# Fitting a nanobody to a DUF695 domain-containing protein

The site on this DUF695 domain-containing protein from Pseudomonadota poses a problem of mixed chemistry. Its strands and neighboring helix set hydrophobic side chains beside charged ones, so a binder must cover greasy surface without stranding charges away from water.

Target sequence: MAQAEDTWTVGKMNIMGKPVIYKFMSQLPDITIQKKLPWLTVISWKYDGSTNNGMPVSSDNKQMIALEDGLEEISGEESIYLPAYTATGNDLKEFVFYISDRDAFIDKLNESLSSHSSYPIEINFYKDEEWSDLTKLLYDFKGS

Starting nanobody: EVQLVESGGGLVQAGGSLRLSCVASGIPFISGYNAWYRQPPGNERDWVATIVNSDPSYADSVKGRFTVSRDNAKNTLYLQMNSLEPEDTATYYCWDFRRDIWGQGTLVTVSS

Structure prediction before any mutation:
Amino acid sequence: MAQAEDTWTVGKMNIMGKPVIYKFMSQLPDITIQKKLPWLTVISWKYDGSTNNGMPVSSDNKQMIALEDGLEEISGEESIYLPAYTATGNDLKEFVFYISDRDAFIDKLNESLSSHSSYPIEINFYKDEEWSDLTKLLYDFKGS
Amino acid sequence: EVQLVESGGGLVQAGGSLRLSCVASGIPFISGYNAWYRQPPGNERDWVATIVNSDPSYADSVKGRFTVSRDNAKNTLYLQMNSLEPEDTATYYCWDFRRDIWGQGTLVTVSS
């Protein structure tokens, strides 16, 4: 299997007057990959950004990096998941994926995080067969 | 195309109830961070209620009377409004944090 495109872009938006920092895939993957991954998966972490203009304080950020490292270790699973972007700002951190199967993803996530402490996260799944969420994000940053 | 569509507004007598719905089309509710705002006639948009994941918050003026909820399977945000008062008269908007998008609004008129 050829190596997938892994170029990432960093961008900033202002939402309700506060910065939100995105790190996202620079382009959509091939359409055949998109069709295998119909589930938009959002791992979200509500934090207290009130003292830092909506951004996480250092202690929260260190834990978020630890979680991100664990998420990145779900390797070799392109047929099961593909990381799409992260968003940080306005009291919310999101790790966003497109995945093939919800139960399989949860199993892999639990395996990867088995040695980690608990994180204050919620996981939500949304059907997005057209990859409209990442497409909109790419469009928004091309227009700015 | 990404849209939020509110419904359920209308004319109601003081003391009555309404349930507003907001359905997302073209995108899911992906952040779990959604809100209701309202714009009384001739005034600025005021915050009403927010839900982040499973955690709702309310403006003081609506606490105990309004309940925000979300059904992620139906991609729908709700606002249950009870004990309505004339000062609740406004166009109600749903908002999605992820893309900073608003619906077109649904008018609620509470007669005395």
């Amino acid at each position: 299997m050829a190596q997938a495109e892994d170029t990432w872009t960093v961008g900033k938006m202002n939402i309700m007057g506060k910065p939100v920092i995105y790190k996202f895939m620079s382009q959509l993957p091939d359409i055949t990959i998109q069709k295998k991954l119909p589930w938009l998966t959002v791992i979200s972490w509500k934090y207290d950004g009130s003292t830092n203009n909506g951004m996480p304080v250092s202690s929260d950020n260190k834990q978020m990096i630890a979680l991100e490292d664990g998420l990145e270790e779900i390797s070799g699973e392109e047929s099961i998941y593909l990381p799409a972007y992260t968003a940080t700002g306005n009291d919310l951190k999101e790790f966003v994926f497109y995945i093939s199967d919800r139960d399989a993803f949860i199993d892999k996530l639990n395996e990867s995080l088995s040695s980690h402490s608990s994180y204050p996260i919620e996981i939500n799944f949304y059907k997005d067969e057209e990859w409209s969420d990442l497409t909109k994000l790419l469009y928004d940053f091309k227009g700015s | 195309e990404v849209q939020l569509v509110e419904s359920g507004g209308g004319l109601v007598q003081a003391g009555g109830s309404l349930r507003l719905s907001c359905v997302a089309s073209g995108i899911p509710f992906i952040s779990g961070y959604n809100a209701w705002y309202r714009q009384p006639p001739g005034n600025e948009r005021d915050w009403v209620a927010t839900i982040v994941n499973s955690d709702p918050s309310y403006a003081d003026s609506v606490k105990g009377r309004f309940t925000v909820s979300r059904d992620n399977a139906k991609n729908t945000l709700y606002l249950q409004m009870n004990s309505l008062e004339p000062e609740d008269t406004a166009t109600y908007y749903c908002w999605d944090f992820r893309r900073d998008i608003w619906g077109q609004g649904t008018l609620v008129t509470v007669s005395s």

All structures and effects here are computed rather than measured, with each outcome resting on a prediction of the interface. Numbering runs sequentially along each chain, not by an antibody scheme. Substitutions are always in the binder, whose binding loops are CDR1, CDR2 and CDR3, and each design is built from and compared with the best design so far.

## The loops along the strands and helix

What happens with I27L in CDR1 and V52W in CDR2?

Result: The pair is predicted to destabilize the complex. Originally, binder I27 grazes target S132, and binder V52 rests against target K46. The variant cannot be placed reliably. Tryptophan may be too bulky here, but its effect cannot be separated from the leucine's.

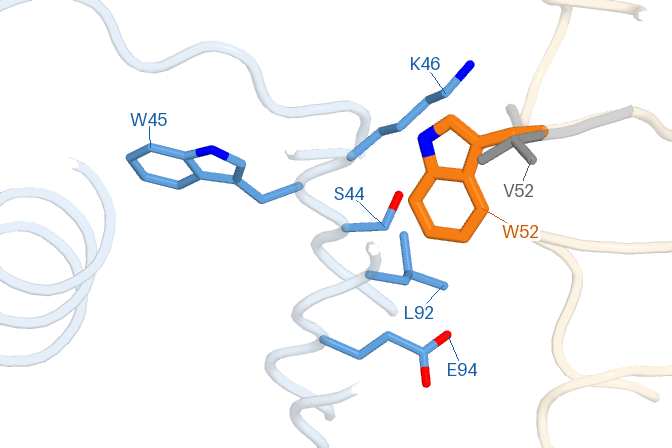
V52W laid onto the earlier pose near target S44, K46 and L92, with the old side chain gray, the new one orange and target residues blue. Each close-up shows one of several predicted models, with close polar atoms joined by dashes; the description keeps to bonds found in a majority of the models.

How does I27S fare alongside R99E in CDR3?

Result: This is a poorer predicted binder. Binder R99 starts with a salt bridge to target D133 and lies against target K136. The new geometry is uncertain, but glutamate would plausibly repel D133, while serine offers less surface to target S132.

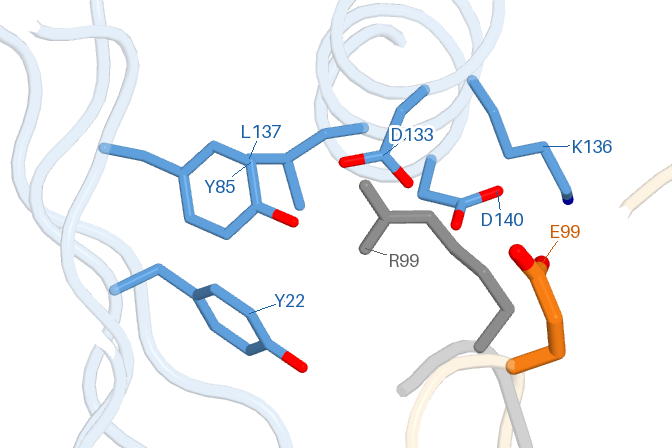
R99E beside target Y85, D133, K136 and D140.

What about V52I in CDR2 with D100N in CDR3?

Result: The pair is a predicted gain, and both substitutions are carried forward. Binder positions 52 and 100 keep their respective target partners, K46 and I15. Binder N53 moves its hydrogen bond to the backbone of target S44. A little more hydrocarbon at 52 may help, as may removing a charge beside nonpolar I15.

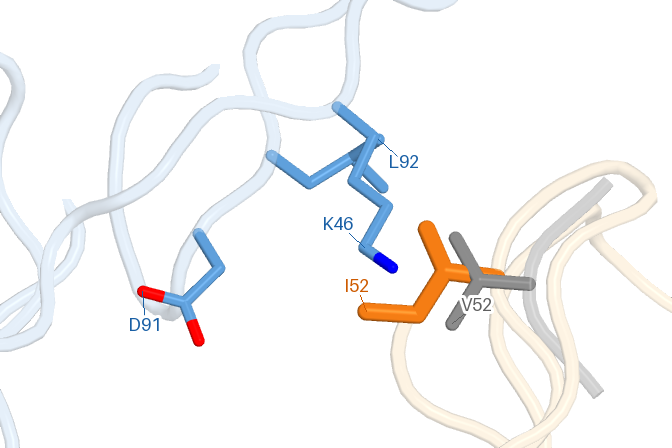
V52I beside target K46, D91 and L92.

What follows from N53H in CDR2 and N100E in CDR3?

Result: The computed effect is strongly unfavorable. No dependable pose emerges. Histidine may fit poorly where binder N53 meets target S44 and E122, and glutamate returns a negative charge to the position facing target I15.

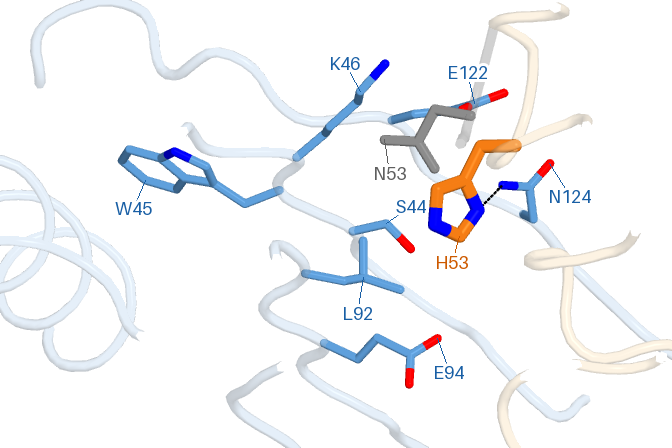
N53H among target S44, K46, E122 and N124.

How does the complex respond to D55Y in CDR2 and R98H in CDR3?

Result: The pair is predicted to stabilize it, and both are kept. Binder Y55 lies against target K46, giving up the aspartate's salt bridge. Binder H98 hydrogen-bonds to target D133, replacing arginine's salt bridges to target E94 and D133 and its bond to Y85.

Binder S31 gains a hydrogen bond to target E94, while binder S54 and N72 lose theirs to target E122 and N124. Burying charges is costly, which may explain how a design with fewer salt bridges comes out ahead.

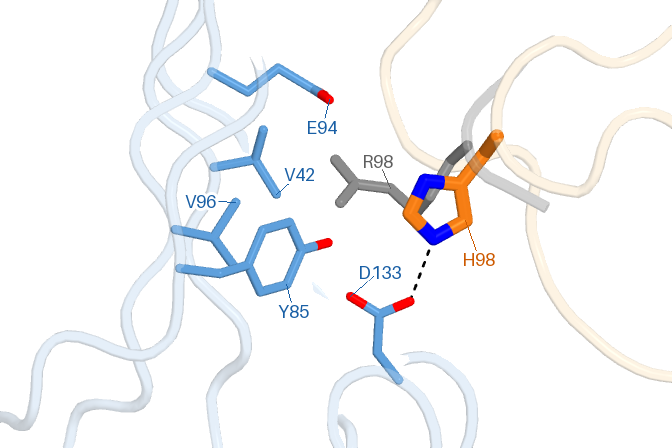
R98H near target Y85, E94 and D133.

## CDR1 and the face of the sheet

What if I30L in CDR1 accompanies the reversal Y55D?

Result: The predicted loss is large. Binder I30 nestles against target L40 and Y126, whereas leucine only brushes Y126, suggesting that the side chain's branching matters. Binder D55 recovers its salt bridge to target K46, and CDR3 adds polar contacts, but these do not rescue the design. Losing the tyrosine may also contribute.

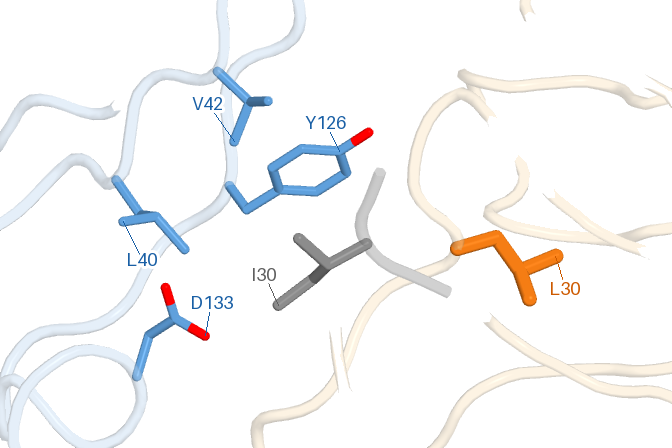
I30L beside target L40, V42, Y126 and D133.

How do S31Y in CDR1 and N100I in CDR3 fare?

Result: They make a much poorer predicted binder. Beforehand, binder S31 hydrogen-bonds to target E94, and binder N100 touches target I15. With no trustworthy pose for the variant, crowding by the much larger tyrosine is only one possible explanation.

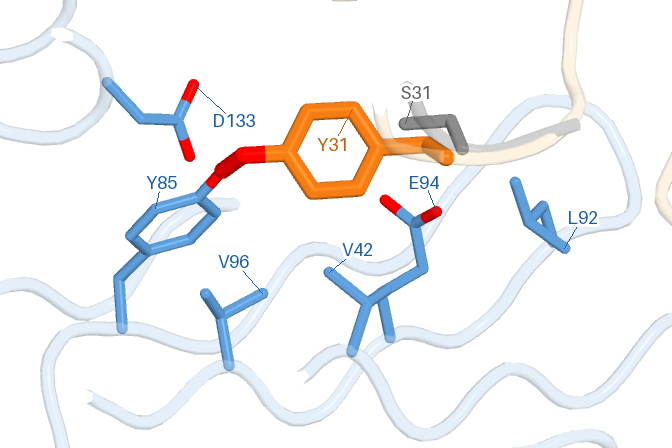
S31Y among target V42, Y85, L92 and E94.

What is the effect of Y33K in CDR1 with N53R in CDR2?

Result: The pair is predicted to destabilize the complex greatly. It replaces binder Y33, which covers target N90 and L92, and binder N53, which hydrogen-bonds to target S44. The new contacts are unresolved. Despite the site's acidic residues, long cationic side chains may lack room or partners at these positions.

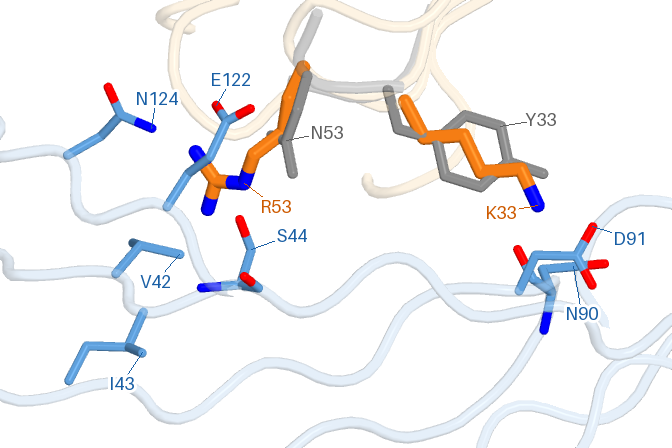
N53R and Y33K laid onto the earlier pose near target S44, N90, D91 and E122.

What comes of P28F in CDR1 and H98N in CDR3?

Result: A large loss is predicted. Binder P28 had rested on target Y126, with binder H98 bonded to target D133, and the variant has no reliable placement. Removing proline may loosen CDR1, or the shorter asparagine may miss histidine's partner.

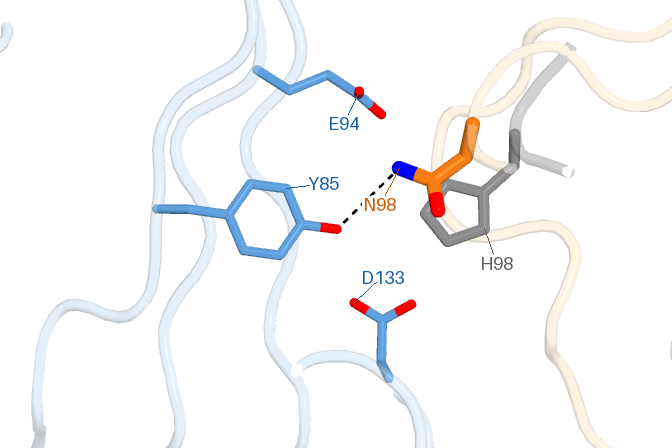
H98N beside target Y85, E94 and D133.

How do the CDR1 neighbors P28L and F29Y behave together?

Result: They are computed to be highly unfavorable. The pose shifts, and binder Y29 settles against target L40, V42 and Y126, where phenylalanine only skimmed Y126. However, binder positions 28 and 30 lose their packing against Y126, and binder S31 and Y33 lose hydrogen bonds. One residue's new contacts seem to come at its neighbors' expense.

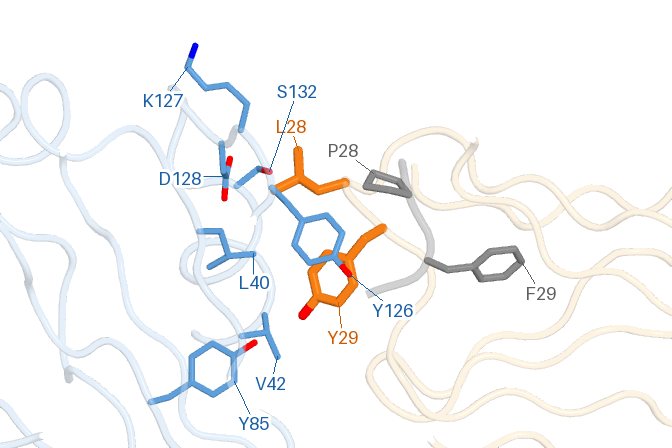
F29Y and P28L near target L40, V42, Y126 and D128.

What if F29Y is paired with Y33G, also in CDR1?

Result: This is a better predicted binder and becomes the best design so far. Binder Y29 only skims target Y126, as phenylalanine did. Binder G33 gives up tyrosine's packing and its bond to the backbone of target N90, retaining a faint touch on L92.

The pose shifts, bringing binder V2, P28 and I52 against target K136, D128 and D91, respectively, although binder S31 and N53 lose hydrogen bonds to target E94 and S44. Removing the ring at 33 may let the nanobody reseat, but neither substitution is tested alone.

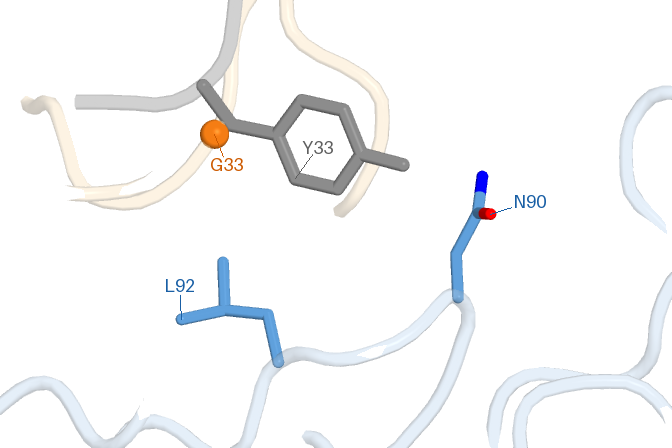
Y33G beside target N90 and L92.

## The rim and center of the interface

What do Y55F in CDR2 and I101D in CDR3 do?

Result: They bring a large predicted loss. Binder F55 still lies against target K46, but binder D101 has no stable contact where isoleucine met target K136. Binder I52 also leaves target D91. Lysine has a long hydrocarbon stem, so K136 may suit a nonpolar neighbor better than an opposite charge.

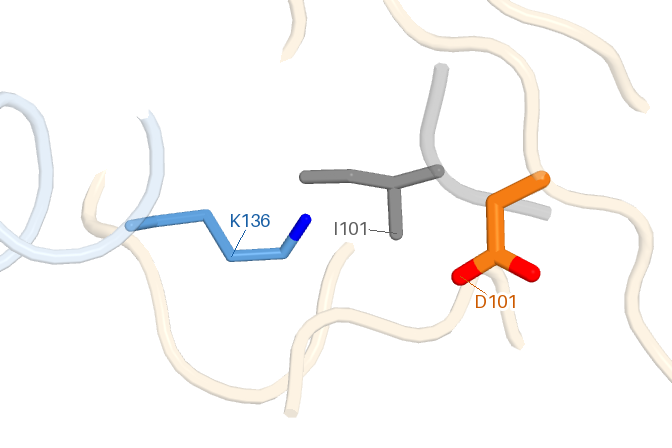
I101D beside target K136.

What happens with S31M and G32A in CDR1?

Result: The computed effect is about neutral, and neither is kept. Binder M31 lies against target L40 and Y126, where S31 made a backbone hydrogen bond to Y126. Binder A32 firms up glycine's light contact with target L92. The added packing does not explain the unchanged outcome.

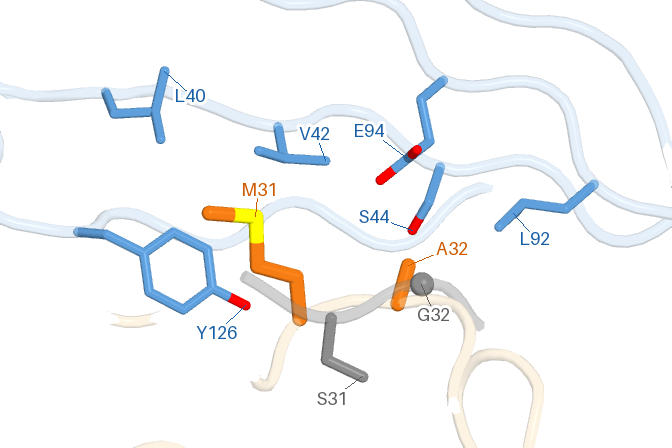
S31M and G32A among target L40, L92, E94 and Y126.

How does CDR1 respond to G26H and I30F?

Result: The pair is computed to be unfavorable. Binder position 26 grazes target S132 either way. Binder I30 fits against target L40, Y126 and D133, whereas F30 hardly reaches Y126. As with leucine, hydrophobicity without the matching shape appears insufficient.

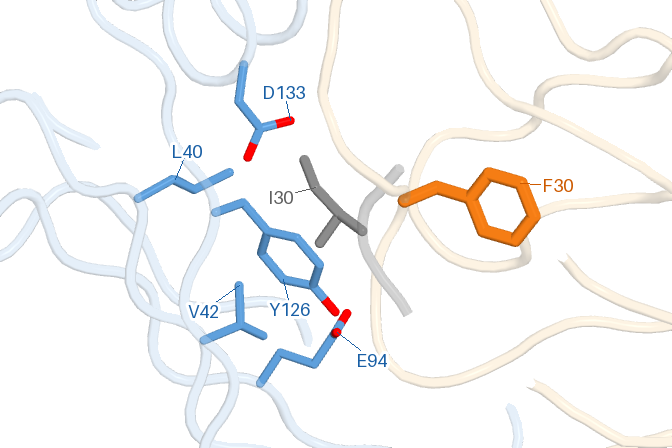
I30F near target L40, V42, Y126 and D133.

What about S54D in CDR2 with R99L in CDR3?

Result: The pair is predicted to destabilize the complex sharply. In the best design so far, binder R99 forms salt bridges with target E94 and D133 and a hydrogen bond with Y85, none of which leucine's side chain can supply. Binder S54 has a backbone hydrogen bond to target E122, which might repel aspartate. Both explanations are tentative, since the variant's pose is uncertain.

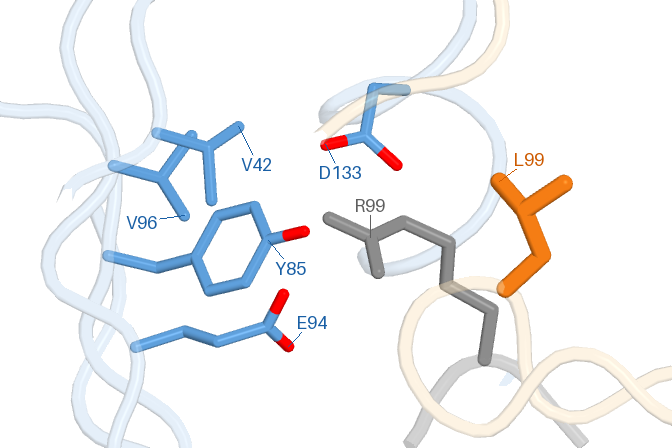
R99L laid onto the earlier pose near target Y85, E94 and D133.

## The whole interface

The best design overall carries F29Y, Y33G, V52I, D55Y, R98H and D100N. It is a far better predicted binder than the start, with a confidently modelled interface.

Final sequence: EVQLVESGGGLVQAGGSLRLSCVASGIPYISGGNAWYRQPPGNERDWVATIINSYPSYADSVKGRFTVSRDNAKNTLYLQMNSLEPEDTATYYCWDFHRNIWGQGTLVTVSS

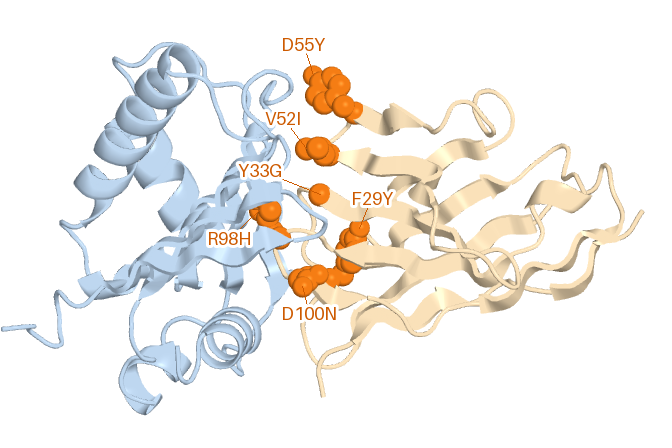
The final complex, with the target pale blue, the binder pale orange and side chains that differ from the start as orange spheres.

Because substitutions come in pairs, preferences at single positions are inferences. In CDR3, the predictions favor arginine at 99 to meet target E94 and D133, and histidine at 98, which ends up among target V20, A87, T88 and L92 and hydrogen-bonds to E94. Nonpolar contacts surround them: binder W95 on target I15 and M16, binder F97 on target L92, and binder I101 on target K136.

In CDR1, they favor proline at 28 and isoleucine at 30 against target Y126, with glycine accepted at 33. In CDR2, they favor isoleucine at 52 and tyrosine at 55 along target K46, and small, neutral polar residues at 53 and 54 near target S44 and E122.

The predictions disfavor designs with very bulky residues at binder positions 52 or 53, reshaped side chains at 28 or 30, or acidic residues at 54 and 99 through 101. Overall, they favor a close fit across the loops over pairing every target charge with its opposite.